The target was an HTH hxlR-type domain-containing protein from Pseudomonadota, and the sequence used may represent one domain of it. Its binding site combined helical surfaces with two main loop stretches, presenting hydrophobic side chains, charged groups and exposed backbone.

Target sequence: MESQKITTIDLGKARRWYLDACGTALAMDLVGERWTLLIARELLLGPRRFGEIRGALEGLSANILTQRLEGMEKAGILRRRTLPSPTNAQVYELTKWGRALEEPIFALSRWAAGSPAHDVTLPLSNGAFMLSLRTMMDGAADPDFAPDLGFRIGGEPFRAQIVNGMLEIERRDPEGADVIFAGEPTNLAATFYGRDPLIESMREGRVTVTGDIVLGQRFVDLFALPVFSND

Starting nanobody (VHH): QVQLVESGGGMVQPGGSLRLSCAASGFTFLNYTMSWVRRAPGKGPEWVSDISRQKGNGYYADSVKGRFTISRDNAKNTLYLQMNSLKPEDTALYYCVKGSGLGGTPSNSWGQGTQVTVSS

This is the structural model for those sequences.
């Protein structure tokens, strides 16, 4: 009796796993727990400290974040790393396999965007806003439109470029970009996806644009809220 | 399924004008950037103009700026290209191109094209 119970517990994963050969069931076993995919999302643009991950995900307790990070590490999705001297801070970083979660996360996001429960006015993290640009950018056919874009979102720096019709994003100093957008994620989202013209957002101080404003307007024009279909 | 049908091409003397149309169906037209791309004989595709979704802001290649005007009618799901002061180098097959929309699949949808020939 006790040896069978201990053996079941010692096998580790079997208690809560679906034990189903389907890749969907395995995916749910690996990343199906609450917060897990959102933690992965926060790491898609590079390593983050524990407090940075927690700060981006309102309602995530330190205890739960610890449990999720341990499970993700054991599964090979991320690793713990110490930044070099003098910083010496602990960071979490997706492995190569962990970074491959980007496409599944975006596919789920695109699918869920069709839900009537989707409220596009809810707040989002700085990283989530930046990743949304990669997801939501409409492709213009002009191969020569390749702006060097900068962002300061809640004080966090980002740099982005259009490469082969795809938006490439890094956490990097925006200084010297062709155009730099600054503001809080919700204000930027209202400008990029919403009903707020860029000029009005600038006039009212919700978004700051430094550099080539005409080029900035052309970039913003690649984005709009989609018209939802109820079919 | 996406359908893009161009019309309005033809033969014209240098300095003349033509208006191209593209009838679009099978998608929510106002959600997409629309483009004109041309292919001259013996050359690869050349971007001509884009028009943004919803707001209708137009952008142009240097070679056509000031001569061509892109427009769209979202109620009729139709894209237009007004071509004035045509030159022999504007001779090409002109394609209507639907932008890819949401990221993740970078492929555009193309029409079959309409021929524009500018010659003396």

Residues are numbered sequentially along each chain, not by an antibody scheme. All structures and effects on binding were computed, and none was measured.

Once N31K was introduced in CDR1, the nanobody became a much weaker binder in the prediction. N31 had rested against target P226 and V227 and hydrogen-bonded to the V227 backbone. The lysine variant could not be placed reliably, suggesting that the short amide suited this loop better than a long, charged side chain.

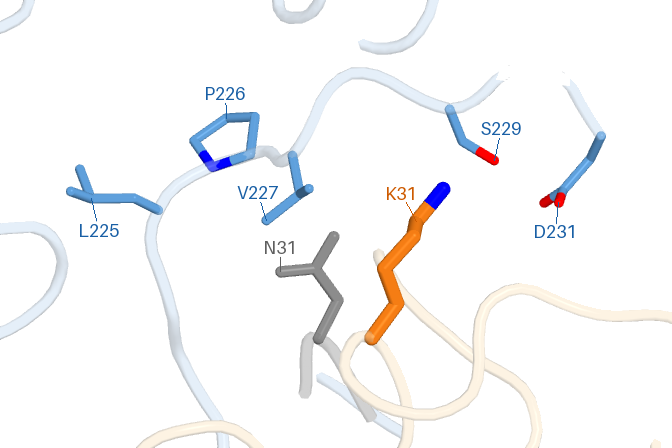
N31K is shown near target P226 and V227, with the old side chain gray, the new one orange and target residues blue. Dashes in these pictures mark polar contacts in a single prediction; the text counts only contacts that most of the models share.

If tested, Y59M in CDR2 was expected to come out far behind the running best, still the starting design. Y59 had lain against target R218 and hydrogen-bonded to target D221. Methionine offered neither the ring nor the hydrogen-bond donor, which may explain why no dependable binding arrangement emerged.

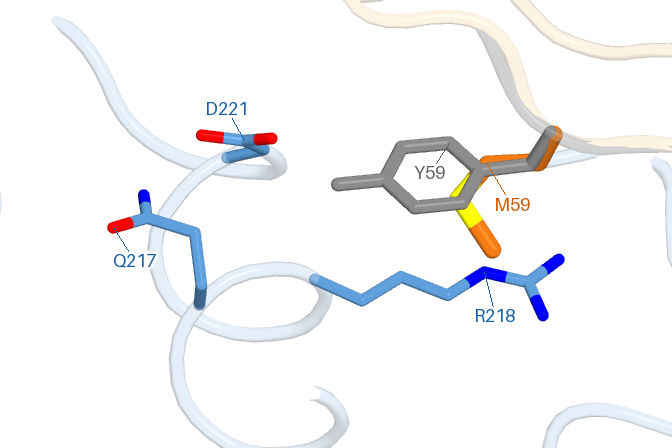
Y59M is overlaid on the earlier pose beside target Q217, R218 and D221.

T33L in CDR1 yielded a binder predicted to grip the target more firmly than the running best. Threonine had hydrogen-bonded to target D138 through both backbone and side chain. Leucine kept the backbone bond and replaced the other with packing, while binder S100 gained hydrogen bonds to target D138 and the G139 backbone. These gains apparently outweighed the lost hydroxyl, and T33L was carried forward.

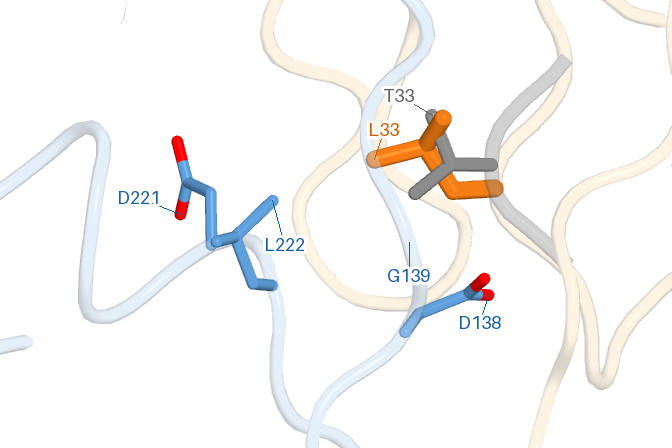
T33L is shown with target D138, G139, D221 and L222.

With Y32F+G103K, modelled binding became much weaker. CDR1 position 32 only grazed target D138 with either ring. In CDR3, G103 had shared a backbone hydrogen bond with target T135, whereas lysine found no lasting partner. The binder shifted, its S100 and G101 lost their backbone bonds to target D138, and its L102 left target M136. Losing glycine's flexibility may have disturbed the loop, although neither change was tried alone.

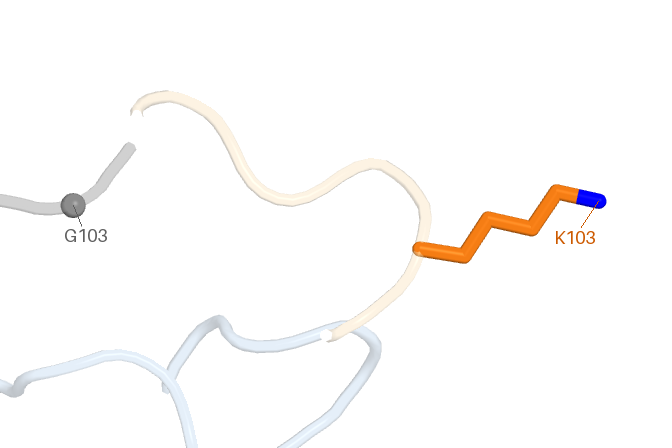
G103K is shown with the old binder overlaid on the new pose and no target residue near enough to draw.

R53A+L102Y was predicted to come out ahead of the running best. In CDR2, alanine gave up the arginine's contact with target A224. In CDR3, tyrosine retained leucine's packing against target R110, M136 and P226 and also reached F228, a plausible partner for an aromatic ring. Binder K55 additionally settled against target D221 and bonded to the backbone of F192 and F223. Credit could not be divided between the changes, and both joined T33L in the running best.

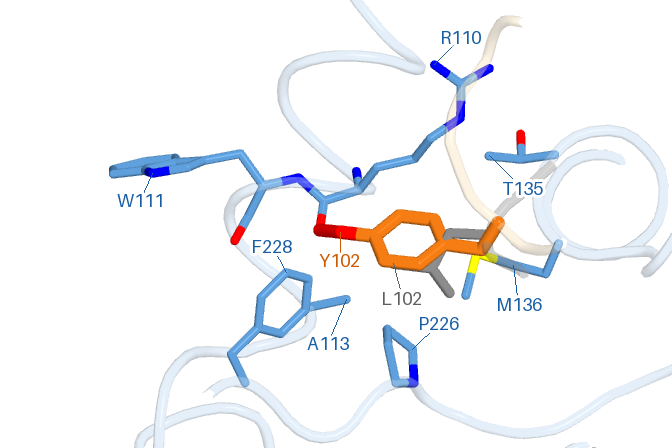
L102Y is shown among target R110, M136, P226 and F228.

S52H+A53W, both in CDR2, gave a binder expected to grip far less firmly. Histidine kept serine's contact with target D221, added L222 and hydrogen-bonded to the backbone of D221 and F223. Tryptophan reached target D138, F223 and A224, where alanine had made no stable contact. However, binder Q54 lost its bond to the target L225 backbone. Two adjacent bulky residues may have strained the loop, but the contacts alone did not explain so large a decline.

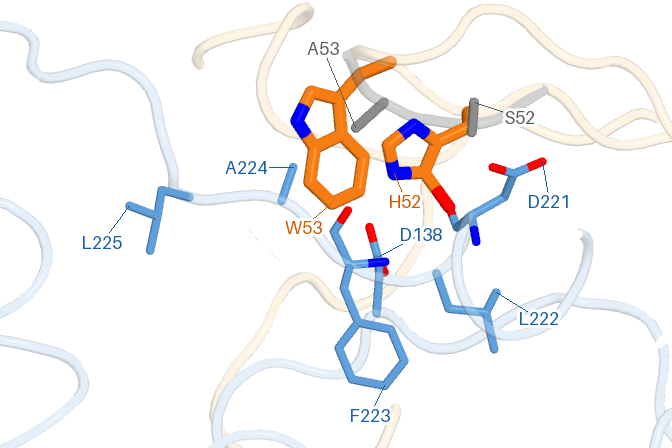
S52H+A53W is shown beside target D138 and the stretch from D221 to L225.

Once L30D+Q54G was introduced, predicted binding became weaker. L30 in CDR1 had packed against target V227, while Q54 in CDR2 had contacted target A224 and bonded to the L225 backbone. Both replacements merely brushed target R195. The binder shifted and gained contacts with target A140, P143 and L222, but its N31 released target P226 and V227, and its L33 lost the backbone bond to target D138. The new contacts apparently did not compensate.

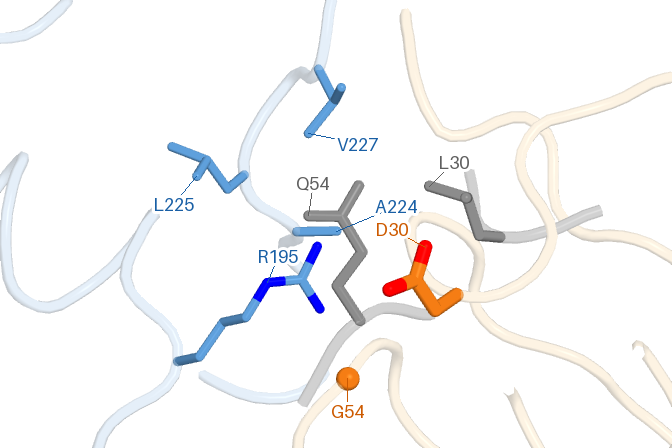
L30D+Q54G is shown with target R195, A224, L225 and V227.

In a test, N57H+Y102R would be expected to finish about level with the running best. Histidine in CDR2 preserved the asparagine's packing and hydrogen bond with target D221. Arginine gave up tyrosine's packing and only skimmed target R110, T135, M137 and D138. Binder K55 lost its contacts, while binder S100 gained a backbone bond to target G139. The contacts did not explain why these losses cost so little, and the pair was not retained.

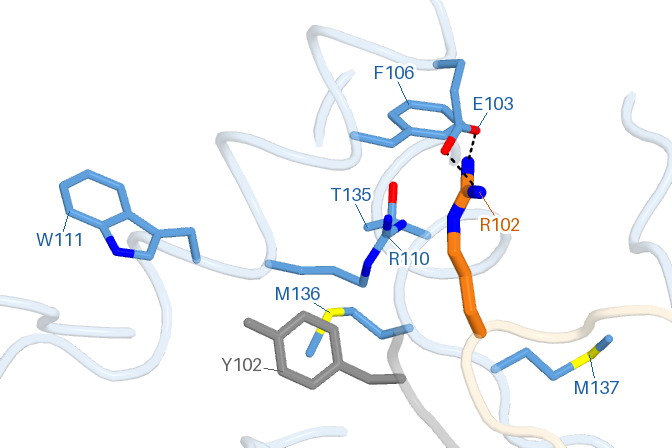
Y102R is shown near target R110, T135, M136 and M137.

G103R yielded a binder computed to grip about as firmly as the running best. Glycine by then only brushed target R110. Arginine formed salt bridges with target E102 and E103, lay against F106 and R110, and made a backbone bond to T135. It also approached the like charge of target R134, which may have offset the gains. Glycine was kept.

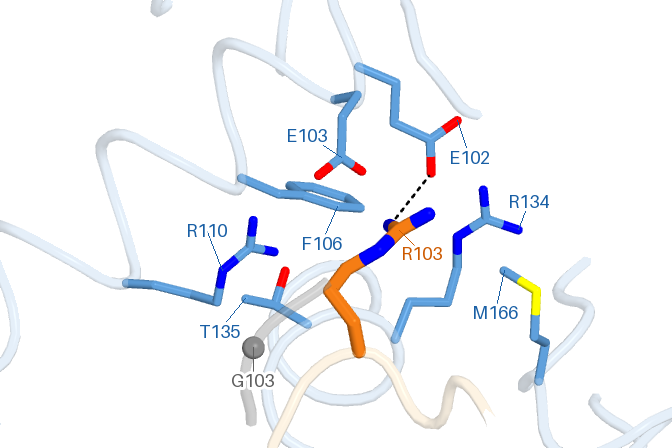
G103R is shown near target E102, E103, F106, R110 and R134, with the old binder overlaid on the new pose.

With S35H in CDR1, the nanobody became a weaker binder in the model. Serine had scarcely reached target A141, whereas histidine pressed against A140 and A141. Binder L33 exchanged target A140 for L222, and binder D50 lost its salt bridge with target R218. The larger side chain may have made room for itself at its neighbours' expense.

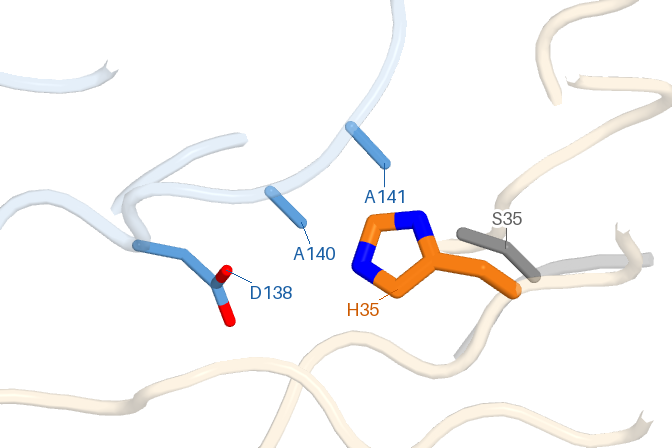
S35H is shown beside target D138, A140 and A141.

A53I+Y59W was predicted to come out ahead of the running best. Isoleucine packed against target D138, F223 and A224, contacts alanine had lacked. Tryptophan kept tyrosine's contact with target R218 and a hydrogen bond to D221, and it traded the R218 backbone bond and D221 packing for contacts with V214 and Q217. Elsewhere, binder L33 moved from target A140 to L222, binder Q54 left target A224, and binder K55 lost its bond to target F192. Broader nonpolar coverage probably helped, although neither change was isolated. Both were carried forward.

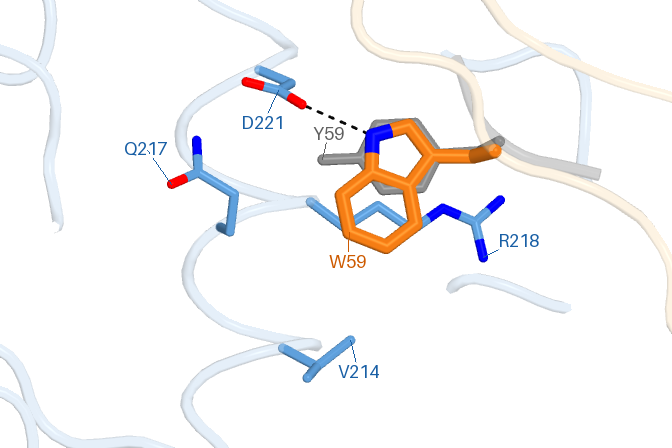
Y59W is shown against target V214, Q217, R218 and D221.

G103R, introduced into this new running best, left the predicted grip about the same. Glycine had lightly touched target R110 and T135, and arginine only grazed target E103 and T135. The earlier salt bridges did not recur, suggesting that they were not dependable anchors. Glycine again stayed.

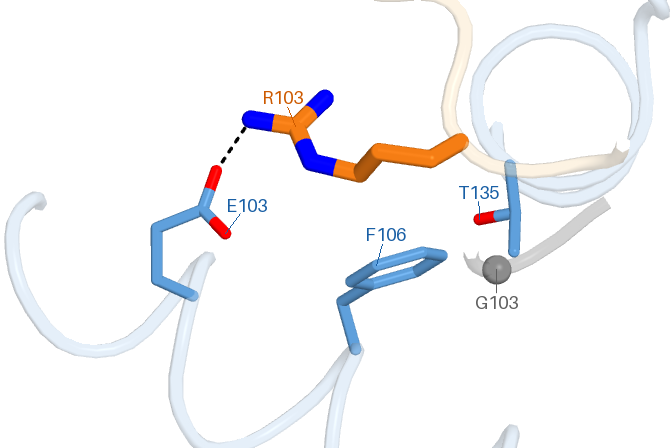
G103R is shown near target E103, F106 and T135, with the old binder overlaid on the new pose.

Once N31L was introduced, computed binding became much weaker. Asparagine had still contacted target P226 and bonded to the V227 backbone, but the leucine variant had no trustworthy placement. Leucine is similar in size yet cannot hydrogen-bond through its side chain, so this result, together with N31K, pointed to a need for the amide.

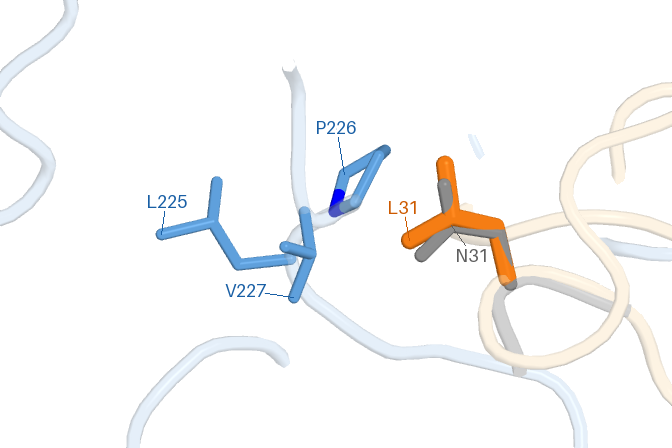
N31L is overlaid on the earlier pose beside target L225, P226 and V227.

If tested, S100R in CDR3 was expected to fall far behind the running best. Serine had bonded through its backbone to target D138 and through its hydroxyl to the target G139 backbone. With arginine, the model found no convincing complex, perhaps because so long a side chain could not fit this close approach.

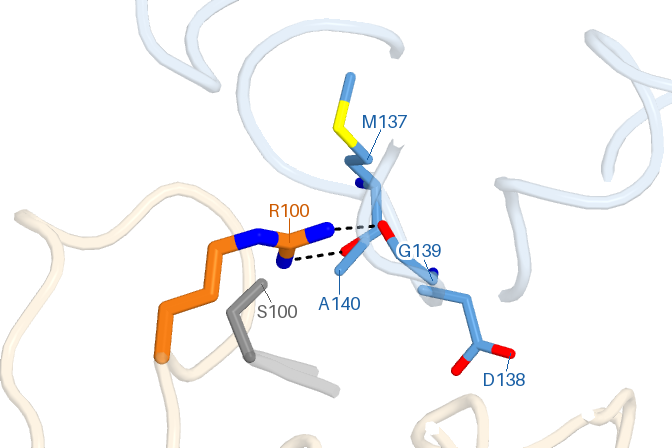
S100R is shown with target M137, D138, G139 and A140.

The best design overall carried T33L+R53I+Y59W+L102Y. It had a confidently modelled interface and was predicted to bind far better than the starting nanobody.

Final sequence: QVQLVESGGGMVQPGGSLRLSCAASGFTFLNYLMSWVRRAPGKGPEWVSDISIQKGNGWYADSVKGRFTISRDNAKNTLYLQMNSLKPEDTALYYCVKGSGYGGTPSNSWGQGTQVTVSS

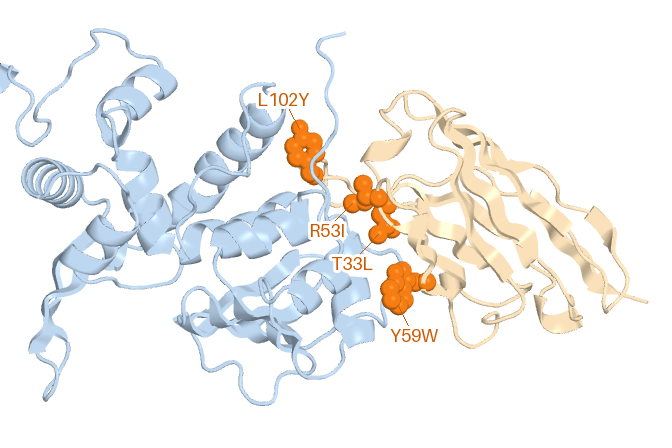
The final complex is shown with the target pale blue, the binder pale orange and the side chains that differ from the start as orange spheres.

For this target, the predictions favored polar side chains facing exposed backbone, surrounded by hydrophobic and aromatic packing. Binder N31 and Q54 bonded to the backbone of target V227 and L225, while binder L33, S100 and G101 held target D138 through their own backbones. Binder N57 bonded to target D221, and binder D50 paired with target R218. The preferred packing came from aliphatic residues at binder positions 30, 33 and 53, an aromatic hydrogen-bond donor at 59 and tyrosine at 102, although the evidence for 30, 53, 54 and 102 came only from paired changes.

The predictions argued against lysine or leucine at binder position 31, methionine at 59, added bulk at 35 or 100, and large rings at 52 and 53 together. Y32F+G103K was also strongly disfavored, and arginine at 103 brought no gain. Extra contacts alone did not ensure better predicted binding, particularly when established hydrogen bonds or salt bridges were displaced.